# Side-chain requirements of a minibinder against an endonuclease-like protein

The surface that this binder covers consists of an exposed β-strand and the short helices and loops around it. It belongs to a putative restriction endonuclease domain-containing protein from Actinomycetes. The 92-residue minibinder pairs a strand of its own with the target's strand and lays two helices against the neighbouring surface.

Target sequence: MSVMEWPHDLLSFDDWINLPETPEYQVEVVEGVLHVAPRPMLFHQRVVYRLTSLMDEQLPDDWTALNEVEMVLCEAPLTVRVPDVLVAPDSLVEANPPRLDAGDVRLAVEVLSEGTRRTDQVTKFSEYAEAGIEHYWIVDLDSPVSMITYRLVDGDYENFGEFSGVAELEFAGSPITIDLNALTTRRAQRPE

Starting binder sequence: MSEEEKVKLGLLYFIREAIEGDKSMKVDDSLVKKYGNDKEFWEFIAVIVSGVEGGILPEELADESYDFINKIKNKELKKDLKEFFIRRAEEN

Predicted structure:
């Protein structure tokens, strides 16, 4: 493979890890360019928490679900993504690293807020496939809540099911049940 | 166009791009490399991110962002930001 000259202005891994922490923002790097977004609104955060918990409770012990974990897809040009939920081997998490290589990630999940266009998913679709992430799920919070599951087959994602209501899935040899409506169910009774 | 008008136009394009990108801002890599550890740089980014999140009208946010740039004490940062947004305006 020929060596491609990189613009000297693109962010490297060293550049990125030396940036100050910005806990008030979501920060990713895409092909050496920093992407800064506001943190998601509270309903989105609730859905991510509930989904992560449901997954982690049902996964075999050697797998764990976490949210807001940085995963490195490529070092040159640098691409670092922070999926809403990911699943990875528990042994790698027990080493307590600051981030994961995307090649070690088994599942990435993106949760789309109501009214969000899906255009960002096209780029992530190819990025995650190239990184070898076996499962990619998209949860769409537009009513009714739905989920599309993709599985990597010969280097490309194929649709392995679209769900509303209760999704019954298999992951890592174990049955997984996700009640999609429960992700958004209110804690309080009907307002006055 | 005056310098002020060019900077504000560049800010407007930058803000509109962020809104169209689901509030995700692409921050210039050369600015990040030079100023990524500068407190005033991140305070400037915070003005725009907060304004986009809060639904401030793009034209109003461009004016507020320009006013913030003028208050920046780091003269090199102020100059480079103005040049960046002037270039952004000229590219559109």
């Amino acid at each position: 493979m020929s060596v491609m000259e990189w613009p000297h202005d693109l962010l490297s891994f060293d550049d990125w890890i030396n940036l100050p922490e910005t806990p008030e923002y979501q920060v990713e790097v895409v092909e050496g360019v920093l992407h800064v977004a506001p943190r998601p609104m509270l309903f989105h955060q609730r859905v991510v928490y509930r989904l992560t918990s449901l997954m982690d409770e049902q996964l075999p012990d050697d797998w764990t679900a976490l949210n807001e974990v940085e995963m490195v897809l490529c070092e040159a040009p640098l691409t670092v993504r922070v999926p809403d939920v990911l699943v990875a081997p528990d042994s790698l998490v027990e080493a307590n690293p600051p981030r994961l290589d995307a090649g070690d990630v088994r599942l990435a999940v993106e949760v789309l807020s109501e009214g969000t266009r899906r255009t960002d998913q096209v780029t992530k679709f190819s990025e995650y496939a190239e990184a070898g992430i076996e499962h990619y799920w998209i949860v769409d919070l537009d009513s009714p809540v739905s989920m599309i599951t993709y599985r990597l087959v010969d280097g490309d994602y194929e649709n392995f099911g679209e769900f509303s209501g209760v999704a019954e899935l298999e992951f890592a040899g174990s049955p997984i049940t996700i009640d999609l409506n429960a992700l958004t169910t209110r804690r309080a009774q009907r307002p006055e | 166009m005056s310098e002020e008008e060019k900077v504000k136009l560049g800010l407007l394009y930058f803000i509109r791009e962020a809104i169209e990108g689901d509030k995700s801002m692409k921050v210039d890599d050369s600015l990040v490399k030079k100023y990524g550890n500068d407190k005033e740089f991140w305070e400037f980014i915070a003005v725009i991110v907060s304004g986009v999140e809060g639904g401030i009208l793009p034209e109003e946010l461009a004016d507020e962002s320009y006013d913030f740039i003028n208050k920046i004490k780091n003269k090199e940062l102020k100059k480079d930001l103005k040049e960046f947004f002037i270039r952004r305006a000229e590219e559109n």

All structures here are predicted, and every change in binding is a computational estimate, not a measurement. Each trial makes one or more replacements in the reference, the best design so far, and is compared with it. The starting design is the first reference.

## The paired strands and their flanks

The first trial, V32I, alters a valine in the binder's second helix that rests against target Leu11, Leu19 and Leu34. The replacement is predicted to be very harmful, and valine stays. No reliable bound arrangement emerges, which suggests that this leucine cluster has little room for an extra carbon.

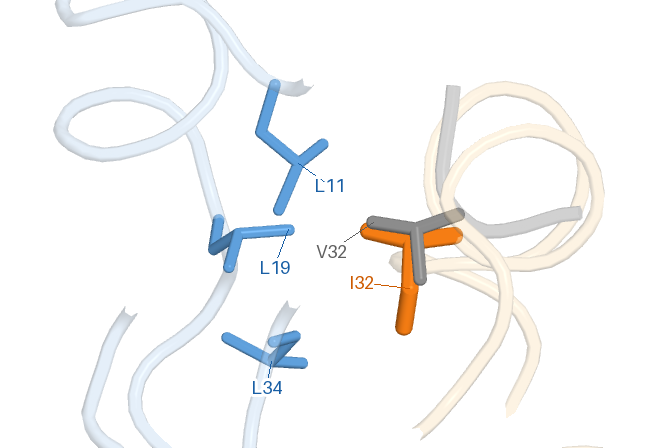
Binder replacement V32I, with the old side chain in gray, the new one in orange, and target Leu11, Leu19 and Leu34 in blue. Throughout, dashed lines are the polar contacts of just the one model drawn; the text follows the consensus of the predictions, so the two can differ.

K23W changes a binder loop lysine that lies against target Pro38. It is predicted to be harmful and is not kept. The tryptophan only grazes target Val36, Ala37 and Pro38, so its rigid ring probably follows this surface less well than the flexible lysine does.

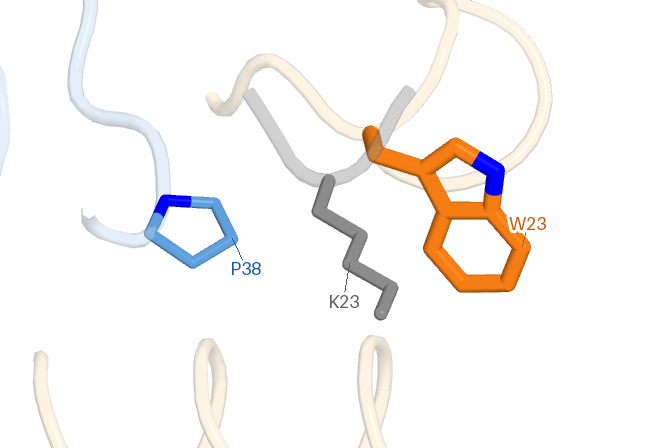
Binder replacement K23W beside target Pro38.

In the binder's third helix, W42F replaces a tryptophan that covers target Pro20, Thr22 and Leu34. The predicted effect is very harmful, leaving the reference unchanged. The variant cannot be placed on the target with confidence; a plausible reason is that the smaller ring fails to span the patch between loop and strand.

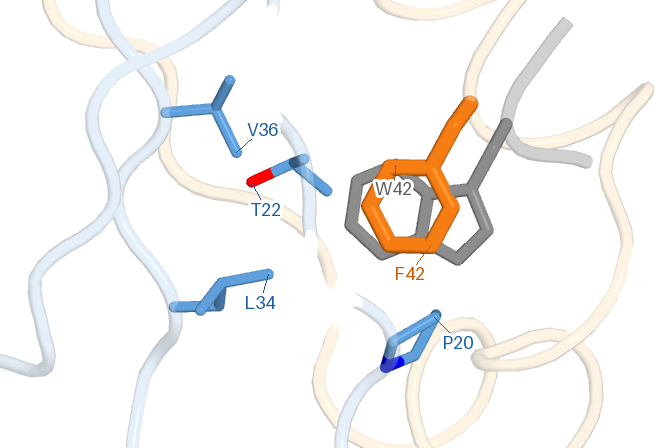
Binder replacement W42F with target Pro20, Thr22, Leu34 and Val36.

M25Q falls in the binder's strand, where Met25 forms a backbone hydrogen bond with target Val36. Glutamine is predicted to be very harmful and is dropped, with no dependable model of the complex. Either residue could make the backbone bond, so methionine may matter as a nonpolar support for the pairing.

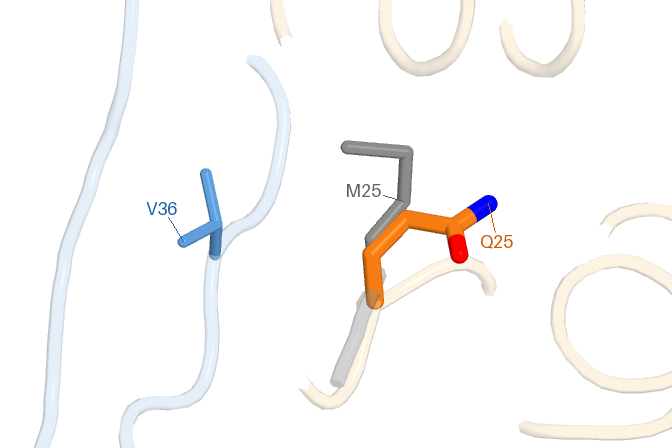
Binder replacement M25Q opposite target Val36.

D29N/V32E changes two residues of the binder's second helix. Asp29 touches target Asp9 and Leu10 and hydrogen-bonds to the latter's backbone, while binder Val32 sits in the leucine cluster. Together they are predicted to be very harmful, and neither is retained. The binding mode becomes uncertain. Placing a charge among leucines is a likely cost, although the trial does not separate the replacements.

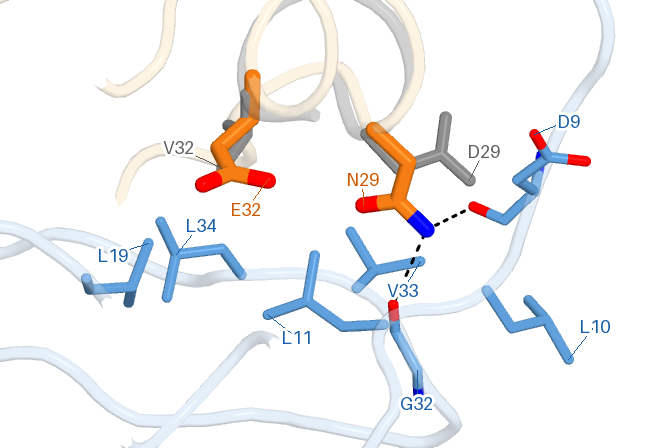
Binder replacements D29N/V32E near target Asp9, Leu10, Leu11, Leu19 and Leu34.

## Around target Pro38 and Asp120

V49A shortens a valine of the binder's third helix that contacts target Tyr25 and Pro38. This is predicted to be harmful, so valine remains. Alanine loses the tyrosine and scarcely reaches the proline, consistent with a simple loss of nonpolar packing.

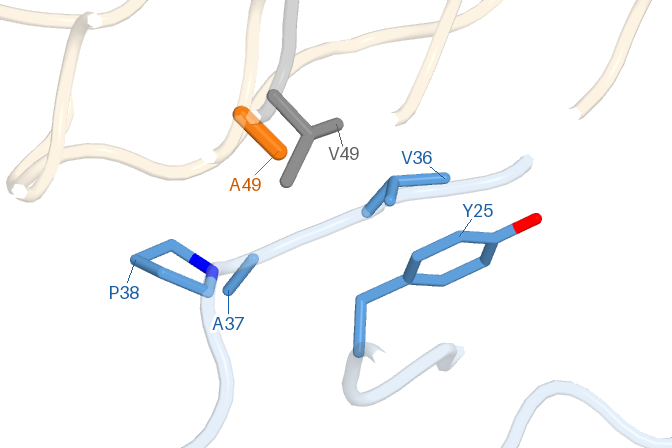
Binder replacement V49A with target Tyr25, Val36, Ala37 and Pro38.

D22T replaces a binder loop aspartate that lies near the like charge of target Asp120. The replacement is predicted to be very harmful and is set aside. Threonine settles against that target aspartate and binder Ala46 gains target Tyr25, but binder Lys23 loses target Pro38 and binder Trp42 loses target Pro20. The binder appears to shift, at a cost that may outweigh any relief of repulsion.

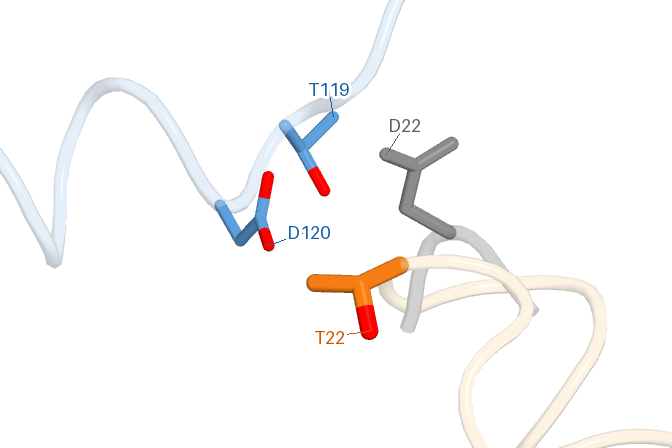
Binder replacement D22T near target Thr119 and Asp120, with the old binder laid onto the new pose.

V49Y puts an aromatic ring in place of the binder valine that meets target Tyr25 and Pro38. Tyrosine is predicted to be very harmful, and the reference stands. No convincing complex results, perhaps because of crowding. Taken with the alanine variant, this points to a space suited to a medium-sized side chain.

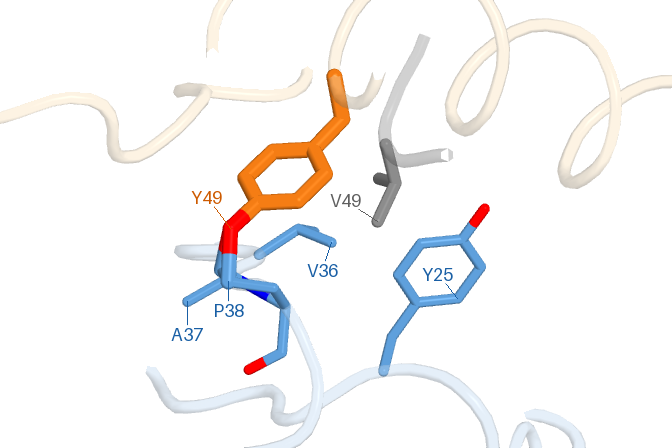
Binder replacement V49Y with target Tyr25, Val36, Ala37 and Pro38.

## Target His35 and the surrounding loops

K26N/D29M alters binder Lys26, which lies along target His35 in the paired strands, and binder Asp29, which meets target Asp9 and Leu10. The pair is predicted to be very harmful and is not carried forward. The binder's placement is too uncertain to interpret. Asparagine's low strand propensity or methionine's bulk could contribute, but neither is isolated.

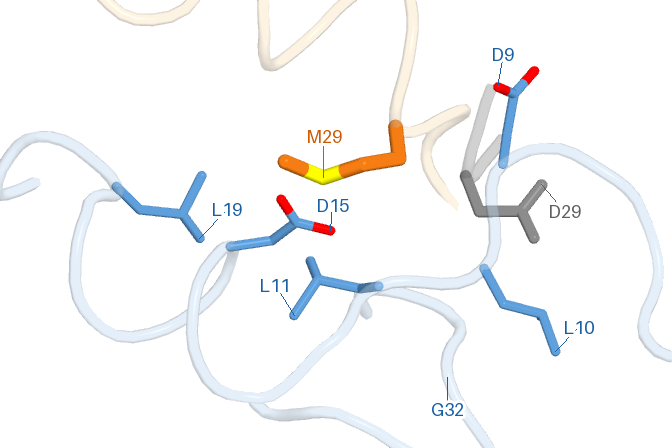
Binder replacement D29M near target Asp9, Leu10, Leu11 and Asp15.

S24V changes the loop serine just before the binder's strand, which only brushes target His35, Val36 and Ala37. It is predicted to be helpful, and this variant becomes the reference. Valine now packs against the histidine. Its β-branched side chain adds nonpolar contact and may also favor an extended backbone leading into the strand.

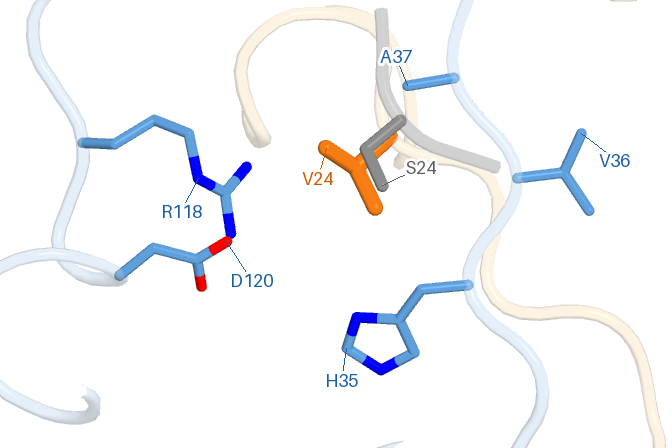
Binder replacement S24V with target His35, Val36, Ala37, Arg118 and Asp120.

D22Q/I45F involves two binder residues with marginal contacts in this reference: Asp22 near target Thr116, and Ile45, in the third helix, near target Tyr25 and Val36. The combination is predicted to be very harmful and is discarded. It yields no trustworthy bound structure. Both trials that remove binder Asp22 fare badly, but here crowding by phenylalanine is an equally possible cause.

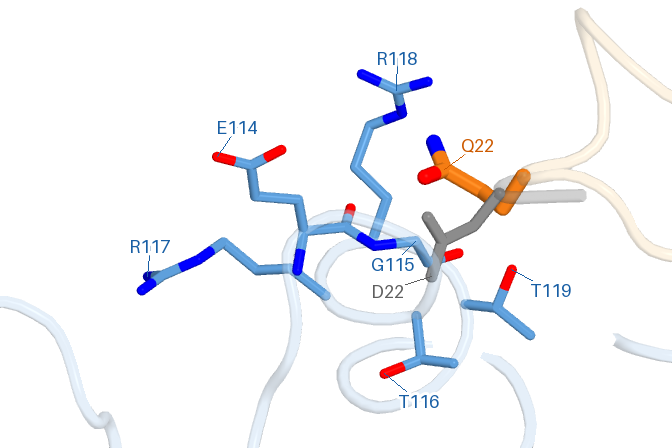
Binder replacement D22Q beside the target segment from Glu114 to Thr119.

E53M replaces a glutamate in the binder's third helix that leans on target Pro38. Methionine is predicted to be harmful, so the reference is unchanged. It keeps the proline contact and reaches target Met41, while binder Trp42 loses target Thr22. These contacts do not clearly explain the result, and they show that added nonpolar contact need not improve a design.

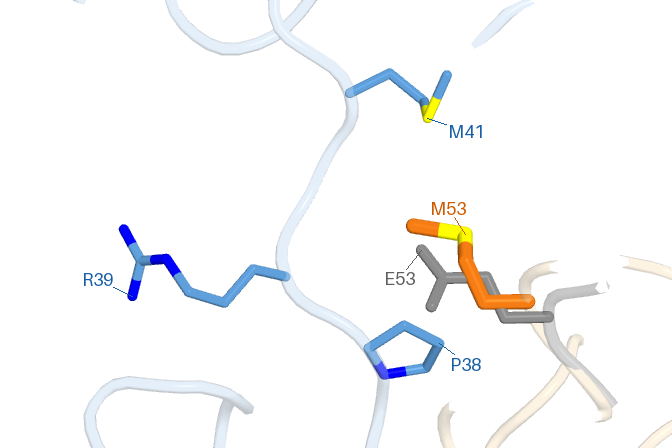
Binder replacement E53M with target Pro38, Arg39 and Met41.

K26M/N37L changes binder Lys26, against target His35, and binder Asn37, a loop residue at the fringe of target Asn18 and Pro20. The predicted effect is harmful, and both original residues stay. Methionine keeps the histidine contact and leucine remains peripheral. Elsewhere, binder Lys33 loses a salt bridge to target Asp9 and binder Trp42 loses target Tyr25, both contacts present in the reference. The cost may therefore be indirect, and it cannot be assigned to either replacement.

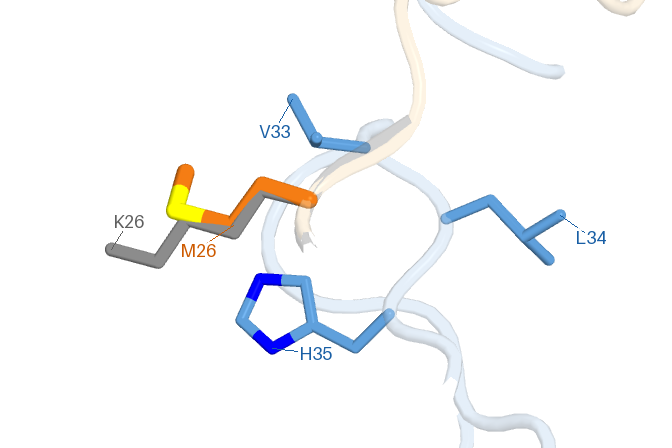
Binder replacement K26M opposite target Val33, Leu34 and His35.

## The target's amino-terminal region

G36K/E53G replaces binder Gly36, a loop residue just within reach of target Leu19 and Pro20, and binder Glu53, which rests on target Pro38. This pair is predicted to be helpful, and both replacements join S24V in the reference. Binder Lys36 forms a salt bridge with target Asp15 and lies against target Leu19, whereas binder Gly53 hardly touches the proline.

The packing also shifts. Binder Ile45 gains target Tyr25 and Val36, and binder Ala46 gains the same tyrosine; binder Val32 loses target Leu19, and binder Trp42 loses target Thr22 and Tyr25. Lysine suits an acid beside a leucine because it carries a positive charge on a nonpolar stem. However, removing the glutamate may also let the third helix settle, so the credit belongs to the pair.

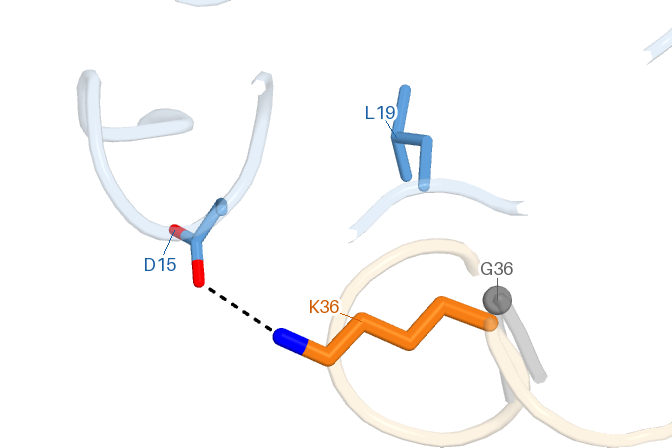
Binder replacement G36K with target Asp15 and Leu19.

D29P lies near the start of the binder's second helix. In the reference, Asp29 touches target His8, Asp9 and Leu10, hydrogen-bonding to the histidine and to the backbone of the other two. Proline is predicted to be helpful and is carried forward. It packs against target Leu10, Leu11 and Val33, while binder Val27 loses target Val36 and binder Lys33 loses a hydrogen bond to the backbone of target Asp9. Proline is well tolerated in a helix's first turn, and its rigidity and nonpolar contacts probably outweigh the lost hydrogen bonds. The earlier paired replacements involving this position therefore do not imply that aspartate is required.

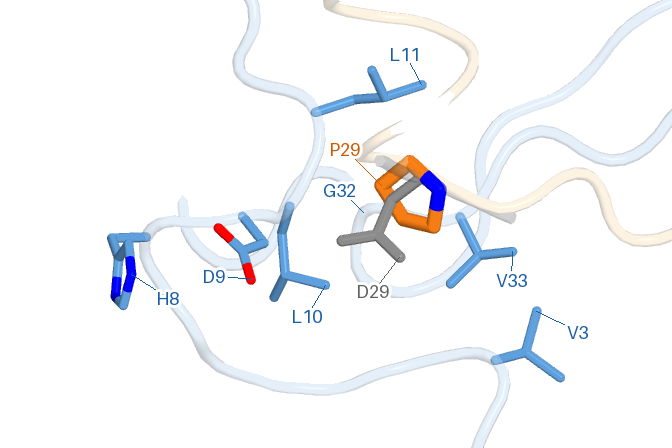
Binder replacement D29P near target His8, Asp9, Leu10, Leu11 and Val33.

## The interface as a whole

The best design of the series carries S24V/D29P/G36K/E53G. It is predicted to bind far better than the starting design, and its interface is modelled with confidence.

Final binder sequence: MSEEEKVKLGLLYFIREAIEGDKVMKVDPSLVKKYKNDKEFWEFIAVIVSGVGGGILPEELADESYDFINKIKNKELKKDLKEFFIRRAEEN

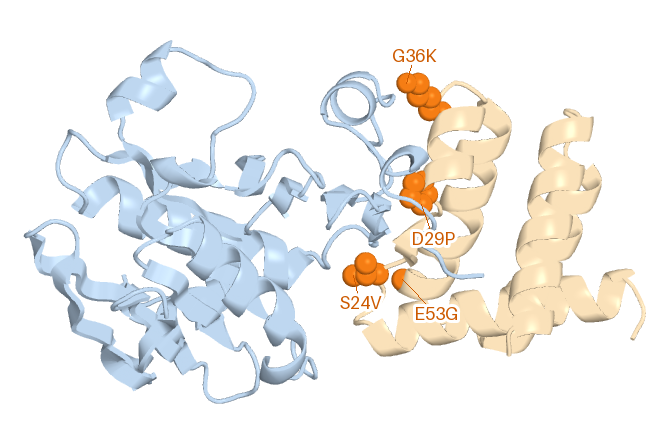
The whole final complex, with the target in pale blue, the binder in pale orange, and side chains that differ from the start as orange spheres.

The predictions favor a binder whose Met25 and Val27 pair through the backbone with target Val36 and Leu34, surrounded by closely fitted nonpolar side chains. These include binder Val32 on target Leu11 and Leu34, a large aromatic at binder position 42 over target Pro20 and Leu34, and binder Ile45, Ala46 and Val49 around target Tyr25. Binder Val24 suits target His35, and binder Pro29 suits target Leu10, Leu11 and Val33.

At the margins, the predictions favor lysines at binder positions 33 and 36 facing target Asp15, the latter tested only together with glycine at binder position 53. They also favor keeping binder Asp22, despite the nearby like charge, along with Lys23 and Lys26. They argue against extra bulk or charge at binder position 32, a smaller ring at 42, a much smaller or larger residue at 49, polar glutamine at 25, tryptophan at 23 and methionine at 53.